# Design review: a nanobody against a Verrucomicrobiales toxin

Target toxin sequence: MTFRLSHAALEDLQSIDDYTVQTWDAEQADRYLAMIWATFERIAKHPTRWRIRADLHQDCRICFSGRHAILYRLQDGAIEIARVLHDAMDFPVHASDLFQGHE

Starting nanobody sequence: QVQLVETGGGLVQAGGSLRLSCAASGRTLSDFHIAWFRQAPGTEREFVALILLYGPKFYADSVKGRFVISRDNDKNMAYLQMNSLKSEDTAIYYCGATDSGGTLDVDYRGGADYWGQGTQVTVSS

Backbone model:
Amino acid sequence: MTFRLSHAALEDLQSIDDYTVQTWDAEQADRYLAMIWATFERIAKHPTRWRIRADLHQDCRICFSGRHAILYRLQDGAIEIARVLHDAMDFPVHASDLFQGHE
Amino acid sequence: QVQLVETGGGLVQAGGSLRLSCAASGRTLSDFHIAWFRQAPGTEREFVALILLYGPKFYADSVKGRFVISRDNDKNMAYLQMNSLKSEDTAIYYCGATDSGGTLDVDYRGGADYWGQGTQVTVSS
């Protein structure tokens, strides 16, 4: 199964890289982002393995990678990665618009 | 409107290297996330690599450690350096661009905003 990244998820990945480069270094940022990407591939292999978060959206699932939560759904035979949020964030506040326009 | 042209494809022996180029005109690539995709006959288009605006790079598992994506915004070019080539890498390679400030979601199965016409890479044993 393939996956696609929403615009919001791309912005999340960019923000994670910016923060991690500034806090640590470019090599550690590369390793951390590669870990998140590998988790996207694991989700694509096992799309229904992780918990449903219906409180966020009826189709939303959550998978953790490092200190980040990956919010995704299955839609039309593909994985849609909606957000990549730090685990300390209040998900209902930061993820109120999940999958908007993709009903 | 941005136009993309891939060059650098060709015939190469297994184990060899090849560098693909993606030249942009009309707009600056500094406004875009850039991806490479490939498609072999009888298969779906497959993600190869992605470079975001300011440096994060991502690779398909099948090319990780062998391919390097990069960009040169001053020359308005993006690149895919392909090393340790295998026969399985034989495909048409496409450069895709997605506006970093756009209103559309990115679909890496084929959802880039703009595409080049592709360049053929053939890896012989």

The site combines a helical face of the target, bearing hydrophobic L10, L13, L33 and W37 and polar Q14, D17 and E41, with an N-terminal stretch whose F3, R4 and L5 form a strand. The starting binder meets the helices mainly through CDR2, with its framework F47 against target W37.

Numbering is sequential along each chain. All structures and outcomes here come from computation, not experiment. Each step edits the working design, the best binder so far.

## Step 1: L50Q

Binder L50, in CDR2, rests against target W37. With glutamine there, the design scores far below the start and has no reliable pose. A polar amide is probably a poor substitute for leucine against the indole ring.

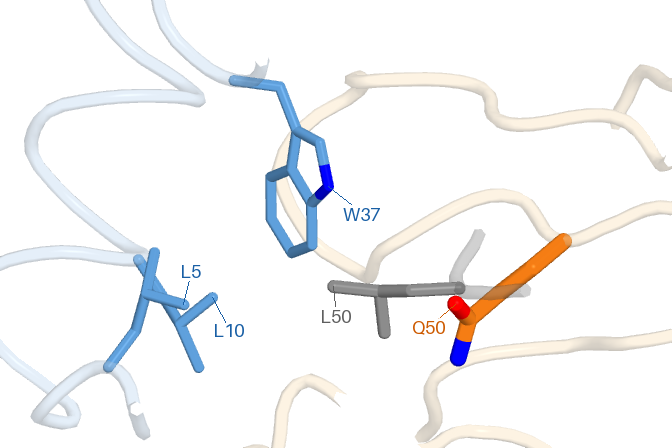
L50Q, with the old side chain gray, the new one orange, and target L5, L10 and W37 blue. Here and below, any dashes link polar atoms that lie close in one sampled model; some don't hold up in repeat predictions, and the text doesn't count them.

## Step 2: Y54D + F58L

In CDR2, Y54 touches target Q14, while F58 spans target L13, L33 and W37. The pair ranks lower. The model cannot place it with confidence, and the loss of either aromatic ring could be responsible.

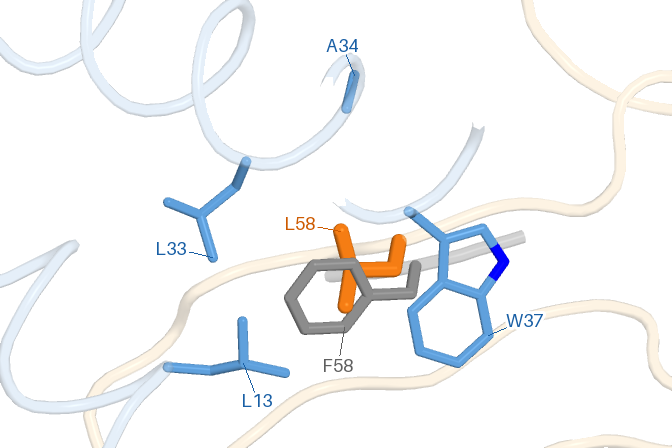
F58L beside target L13, L33, A34 and W37.

## Step 3: L52F + D105F

CDR2's L52 grazes target L10, L13 and Q14; CDR3's D105 has no consistent partner. The modelled interaction gets weaker. F52 meets target L10 and L13, and F105 meets target R4, so the contacts alone do not explain the drop.

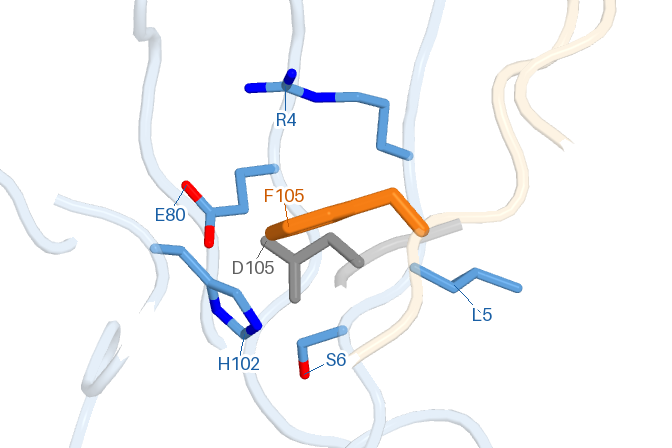
D105F near target R4, L5 and S6, with the old binder overlaid on the new pose.

## Step 4: F58Y + S100F

Binder F58 covers the target's hydrophobic patch, and CDR3's S100 brushes target H7 and E11. This variant is far less likely to bind, by the model. No dependable pose emerges; a buried hydroxyl at 58 or crowding at 100 might be the cause.

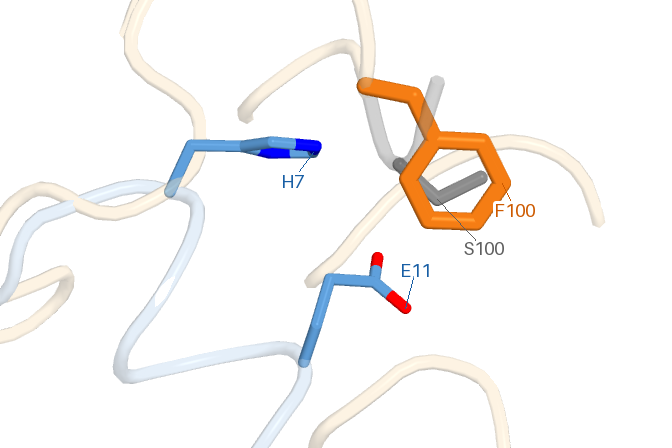
S100F near target H7 and E11, with the variant overlaid on the earlier pose.

## Step 5: Y54S + F58Y + D107Q

Binder Y54 and F58 lie on the target helices, while CDR3's D107 makes no lasting contact. The combination ranks far lower, and its placement is uncertain. F58Y is now common to two large losses, though neither isolates it.

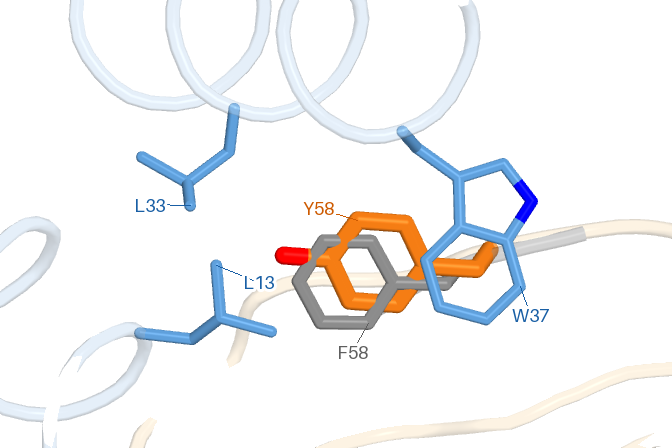
F58Y beside target L13, L33 and W37.

## Step 6: L52V + Y59F + D107T

Binder L52 skims target L10, L13 and Q14, binder Y59 skims target W37 and E41, and binder D107 is unengaged. The ranking hardly moves, so the edits are dropped. V52 settles on target L10 and T107 reaches target T2, while binder Y54 loses its packing on target Q14. Gains and losses may cancel.

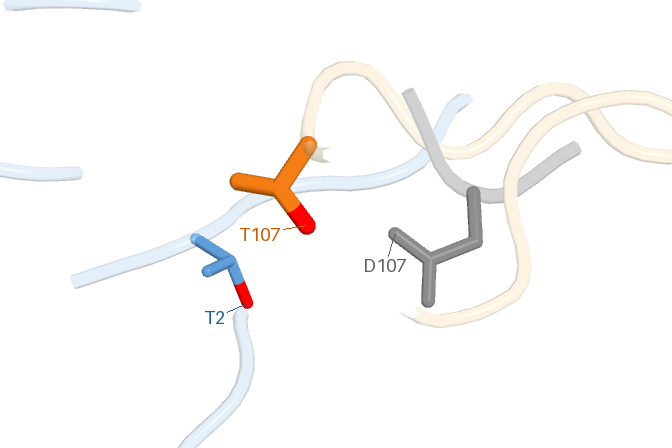
D107T near target T2, with the old binder overlaid on the new pose.

## Step 7: P56R + F58L + R109M

CDR2's P56 sits on target Q14 and D17, its F58 covers the hydrophobic patch, and CDR3's R109 just reaches target T2. The result scores far below the working design, with no trustworthy pose. Losing proline's rigidity or phenylalanine's breadth could unseat CDR2.

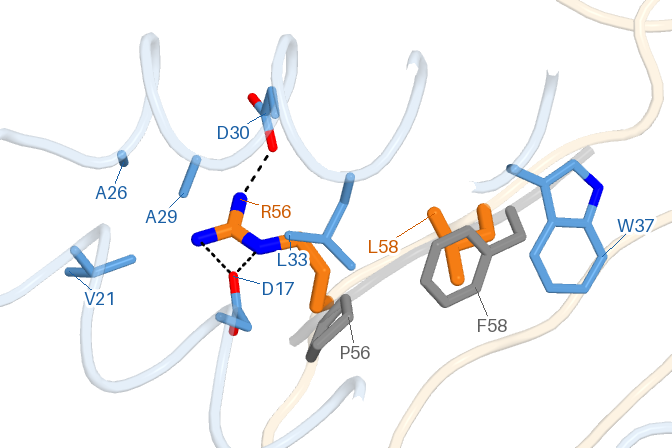
P56R + F58L among target D17, V21, D30, L33 and W37.

## Step 8: L52F + S100T

Binder L52 lightly touches target L10, L13 and Q14, as binder S100 does target H7 and E11. The modelled interaction weakens, and the pose is unresolved. Together with step 3, this hints that a ring fits poorly at 52.

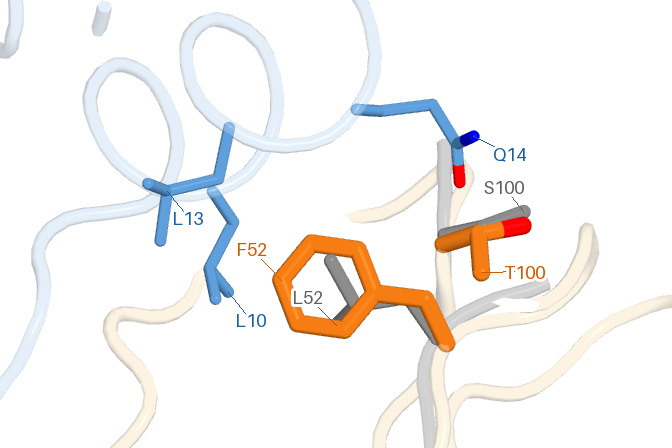
L52F + S100T with target L10, L13 and Q14.

## Step 9: L52H

Binder L52, at the edge of target L10, L13 and Q14, now changes alone. Histidine ranks far lower and yields no reliable pose. A polar ring probably suits the two target leucines badly, however light the original contact looks.

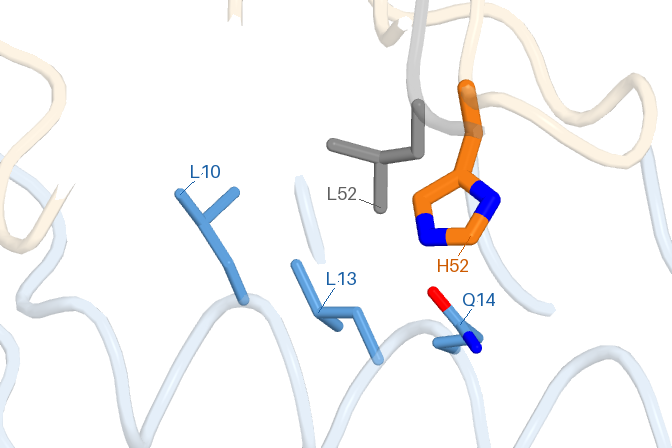
L52H beside target L10, L13 and Q14.

## Step 10: D105N + Y108F

Neither CDR3 residue holds a steady target contact. The variant scores about level with the working design and is not kept. Binder N105 and T103 both come against target R4, apparently to little effect.

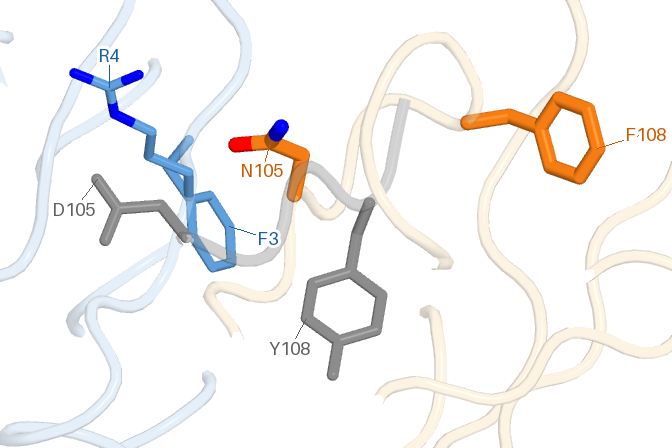
D105N + Y108F near target F3 and R4, with the old binder overlaid on the new pose.

## Step 11: L52P + L53I + Y54G

All three CDR2 residues border target Q14, with only Y54 firmly against it. By the model, binding becomes less likely. P52 meets target L10, but I53 has no steady contact and G54 only grazes target Q14. Altered loop geometry may outweigh new packing by binder Y108 on target F3 and W37.

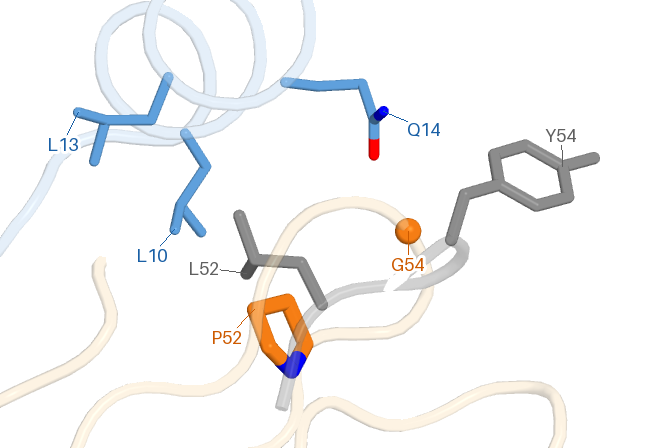
L52P + Y54G beside target L10, L13 and Q14.

## Step 12: D107S

Binder D107 has no regular partner on the target. With serine, the design scores above the start and becomes the working design. S107 lies against target T2, and binder H33 gains target L10. A small neutral side chain probably approaches the target's N-terminal stretch more easily than a carboxylate. Threonine makes the same contact in step 6, where other edits may mask a benefit.

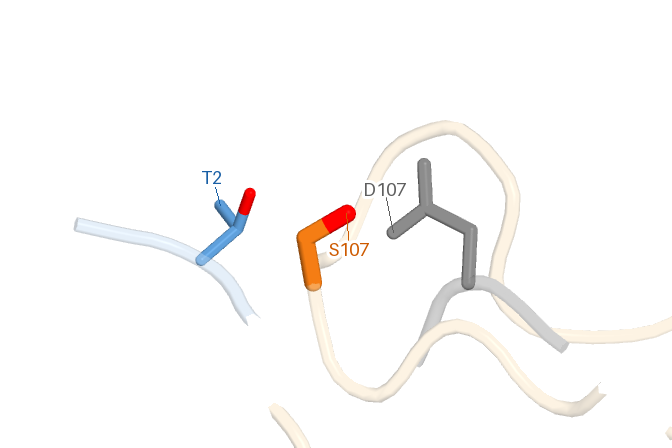
D107S near target T2, with the old binder overlaid on the new pose.

## Step 13: Y54N + F58W

Binder Y54 now holds target Q14 by packing and a backbone hydrogen bond; binder F58 covers target L33 and W37. The pair ranks lower. N54 hydrogen-bonds to target D18 and W58 to the backbone of target L33, but binder 54 and P56 no longer rest on target Q14. The new bonds may not repay that loss.

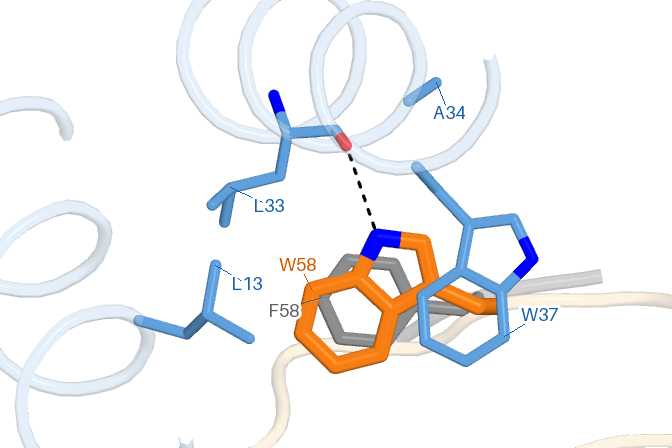
F58W beside target L13, L33, A34 and W37.

## Step 14: L53R + T103G + L104F

Binder L53 brushes target Q14. In CDR3, T103 rests on target S6, and L104 shares a backbone hydrogen bond with target L5. The modelled interaction gets stronger, and all three edits carry forward.

F104 keeps that bond and adds packing on target L10, G103 lightly lines the N-terminal stretch, and R53 has no steady contact. Binder L52 also takes over from binder H33 on target L10. Better burial of that leucine is a plausible reason, but no edit is tested separately.

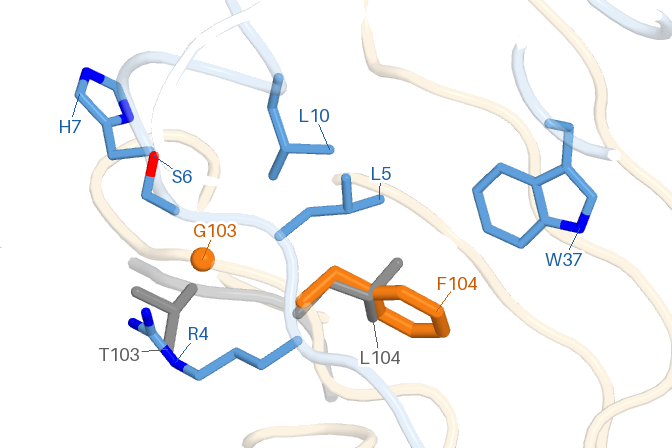
L104F + T103G with target L5, S6, L10 and W37.

## Step 15: G102Q + G103D

Both binder glycines skim target H7 and L10, with G103 also near target R4, L5 and S6. The ranking is essentially unchanged, so the glycines stay. Q102 remains peripheral, while D103 forms a salt bridge with target R4 and hydrogen bonds to the target's H102 and H7 backbone. The cost of stripping water from aspartate may offset these bonds.

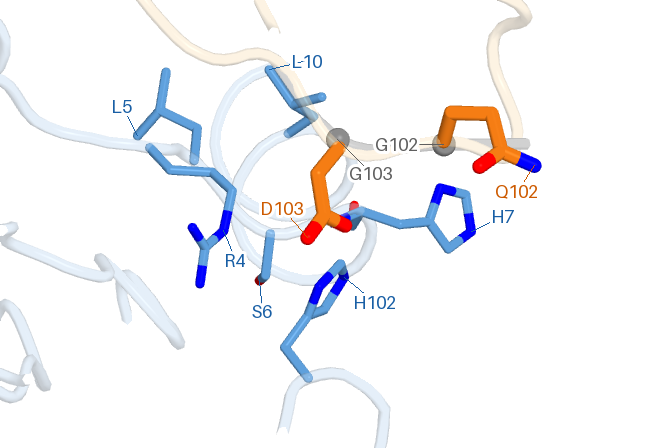
G103D + G102Q among target R4, S6, H7 and H102.

## Step 16: S100E + G103I

Binder S100 makes a backbone hydrogen bond to target H7, and binder G103 lies loosely along the strand. Predicted binding stays about the same, and neither edit is kept. E100 preserves the bond, as a backbone contact allows, while I103 touches target S6 without evident benefit.

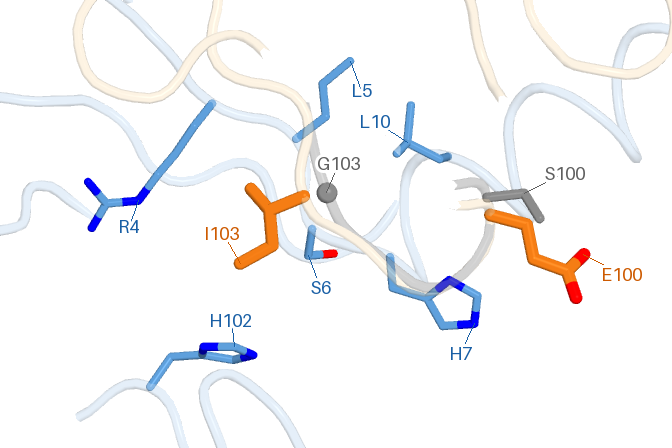
G103I + S100E among target R4, S6, H7 and H102.

## Step 17: G103L

Binder G103 has only glancing contacts, from target R4 to H7 and at L10. Leucine scores below the working design. It reaches target R4, S6, E80 and H102, but binder L52, P56 and V106 lose their packing on target L10, L33 and T2, respectively. Its shape may shift the binder more than aspartate or isoleucine does.

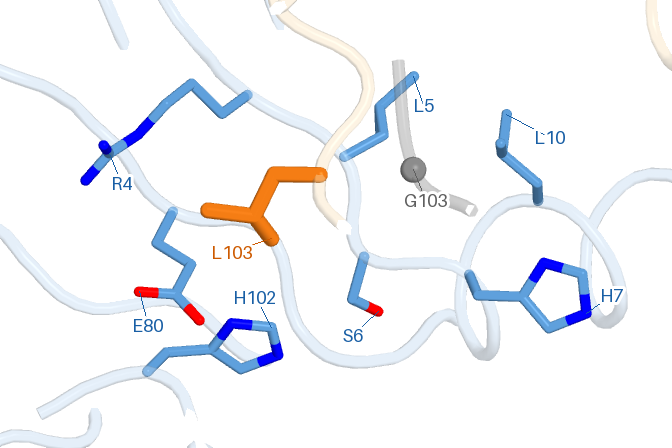
G103L among target R4, S6, E80 and H102.

## Step 18: L52G

In the working design, binder L52 presses on target L10. Removing its side chain makes the modelled interaction far weaker. G52 merely brushes target Q14, and although binder H33 regains target L10, glycine probably leaves a hydrophobic gap and a looser loop.

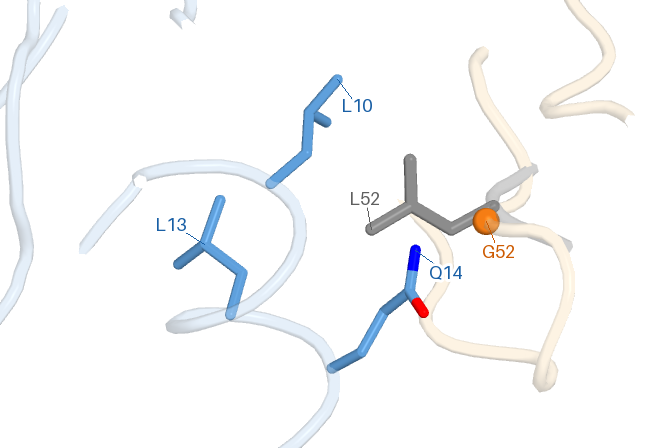
L52G beside target L10, L13 and Q14.

## Step 19: Y54K + T98V

Binder Y54 leans on target Q14, while CDR3's T98 has no stable target contact. The pair ranks higher and is kept. K54 retains the packing, and binder K54 and R53 both make backbone hydrogen bonds to target Q14. Lysine may suit the nearby acidic target D17 and D18, or V98, still unengaged, may steady CDR3; this step cannot separate the two.

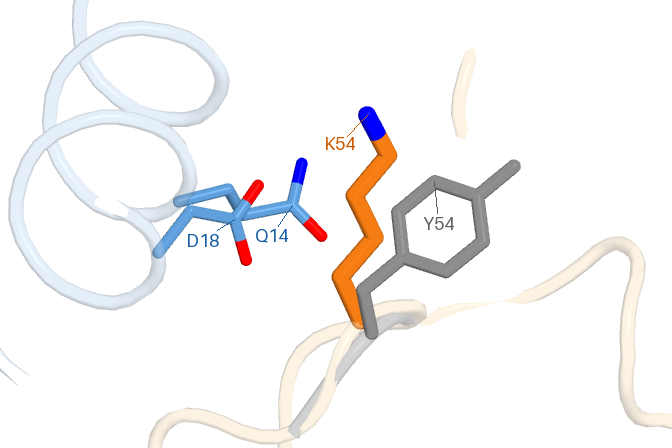
Y54K beside target Q14 and D18.

## Final design: L53R + Y54K + T98V + T103G + L104F + D107S

The best design combines steps 12, 14 and 19. It ranks far above the start, with a confidently predicted interface.

Final sequence: QVQLVETGGGLVQAGGSLRLSCAASGRTLSDFHIAWFRQAPGTEREFVALILRKGPKFYADSVKGRFVISRDNDKNMAYLQMNSLKSEDTAIYYCGAVDSGGGFDVSYRGGADYWGQGTQVTVSS

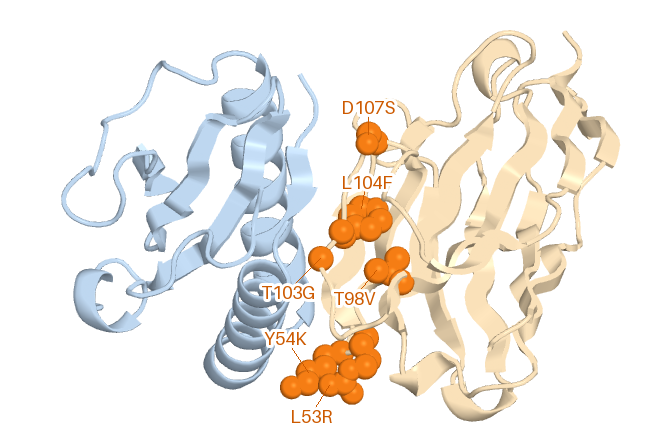
The final complex, with the target pale blue, the binder pale orange and side chains that differ from the start as orange spheres.

## What this target wants

The predictions favor hydrophobic cover for the helical face: binder F47 and L50 on target W37, binder F58 across target L13, L33 and W37, and binder L52 and F104 on target L10. At the polar rim, they favor keeping binder P56, backbone hydrogen bonds from binder R53 and K54 to target Q14, and a salt bridge from framework K64 to target E41.

Along the strand, they favor backbone pairing of binder F104 with target L5 and binder V106 with target F3, with a small neutral serine at 107 beside target T2. Glycine suffices at binder 103, where extra contacts bring no predicted gain.

The clearest binder edits to avoid are glutamine at 50, histidine or glycine at 52, and leucine at 103. Position 52 appears to need a medium-sized aliphatic side chain. Every variant replacing binder F58 also ranks lower, though always alongside other edits.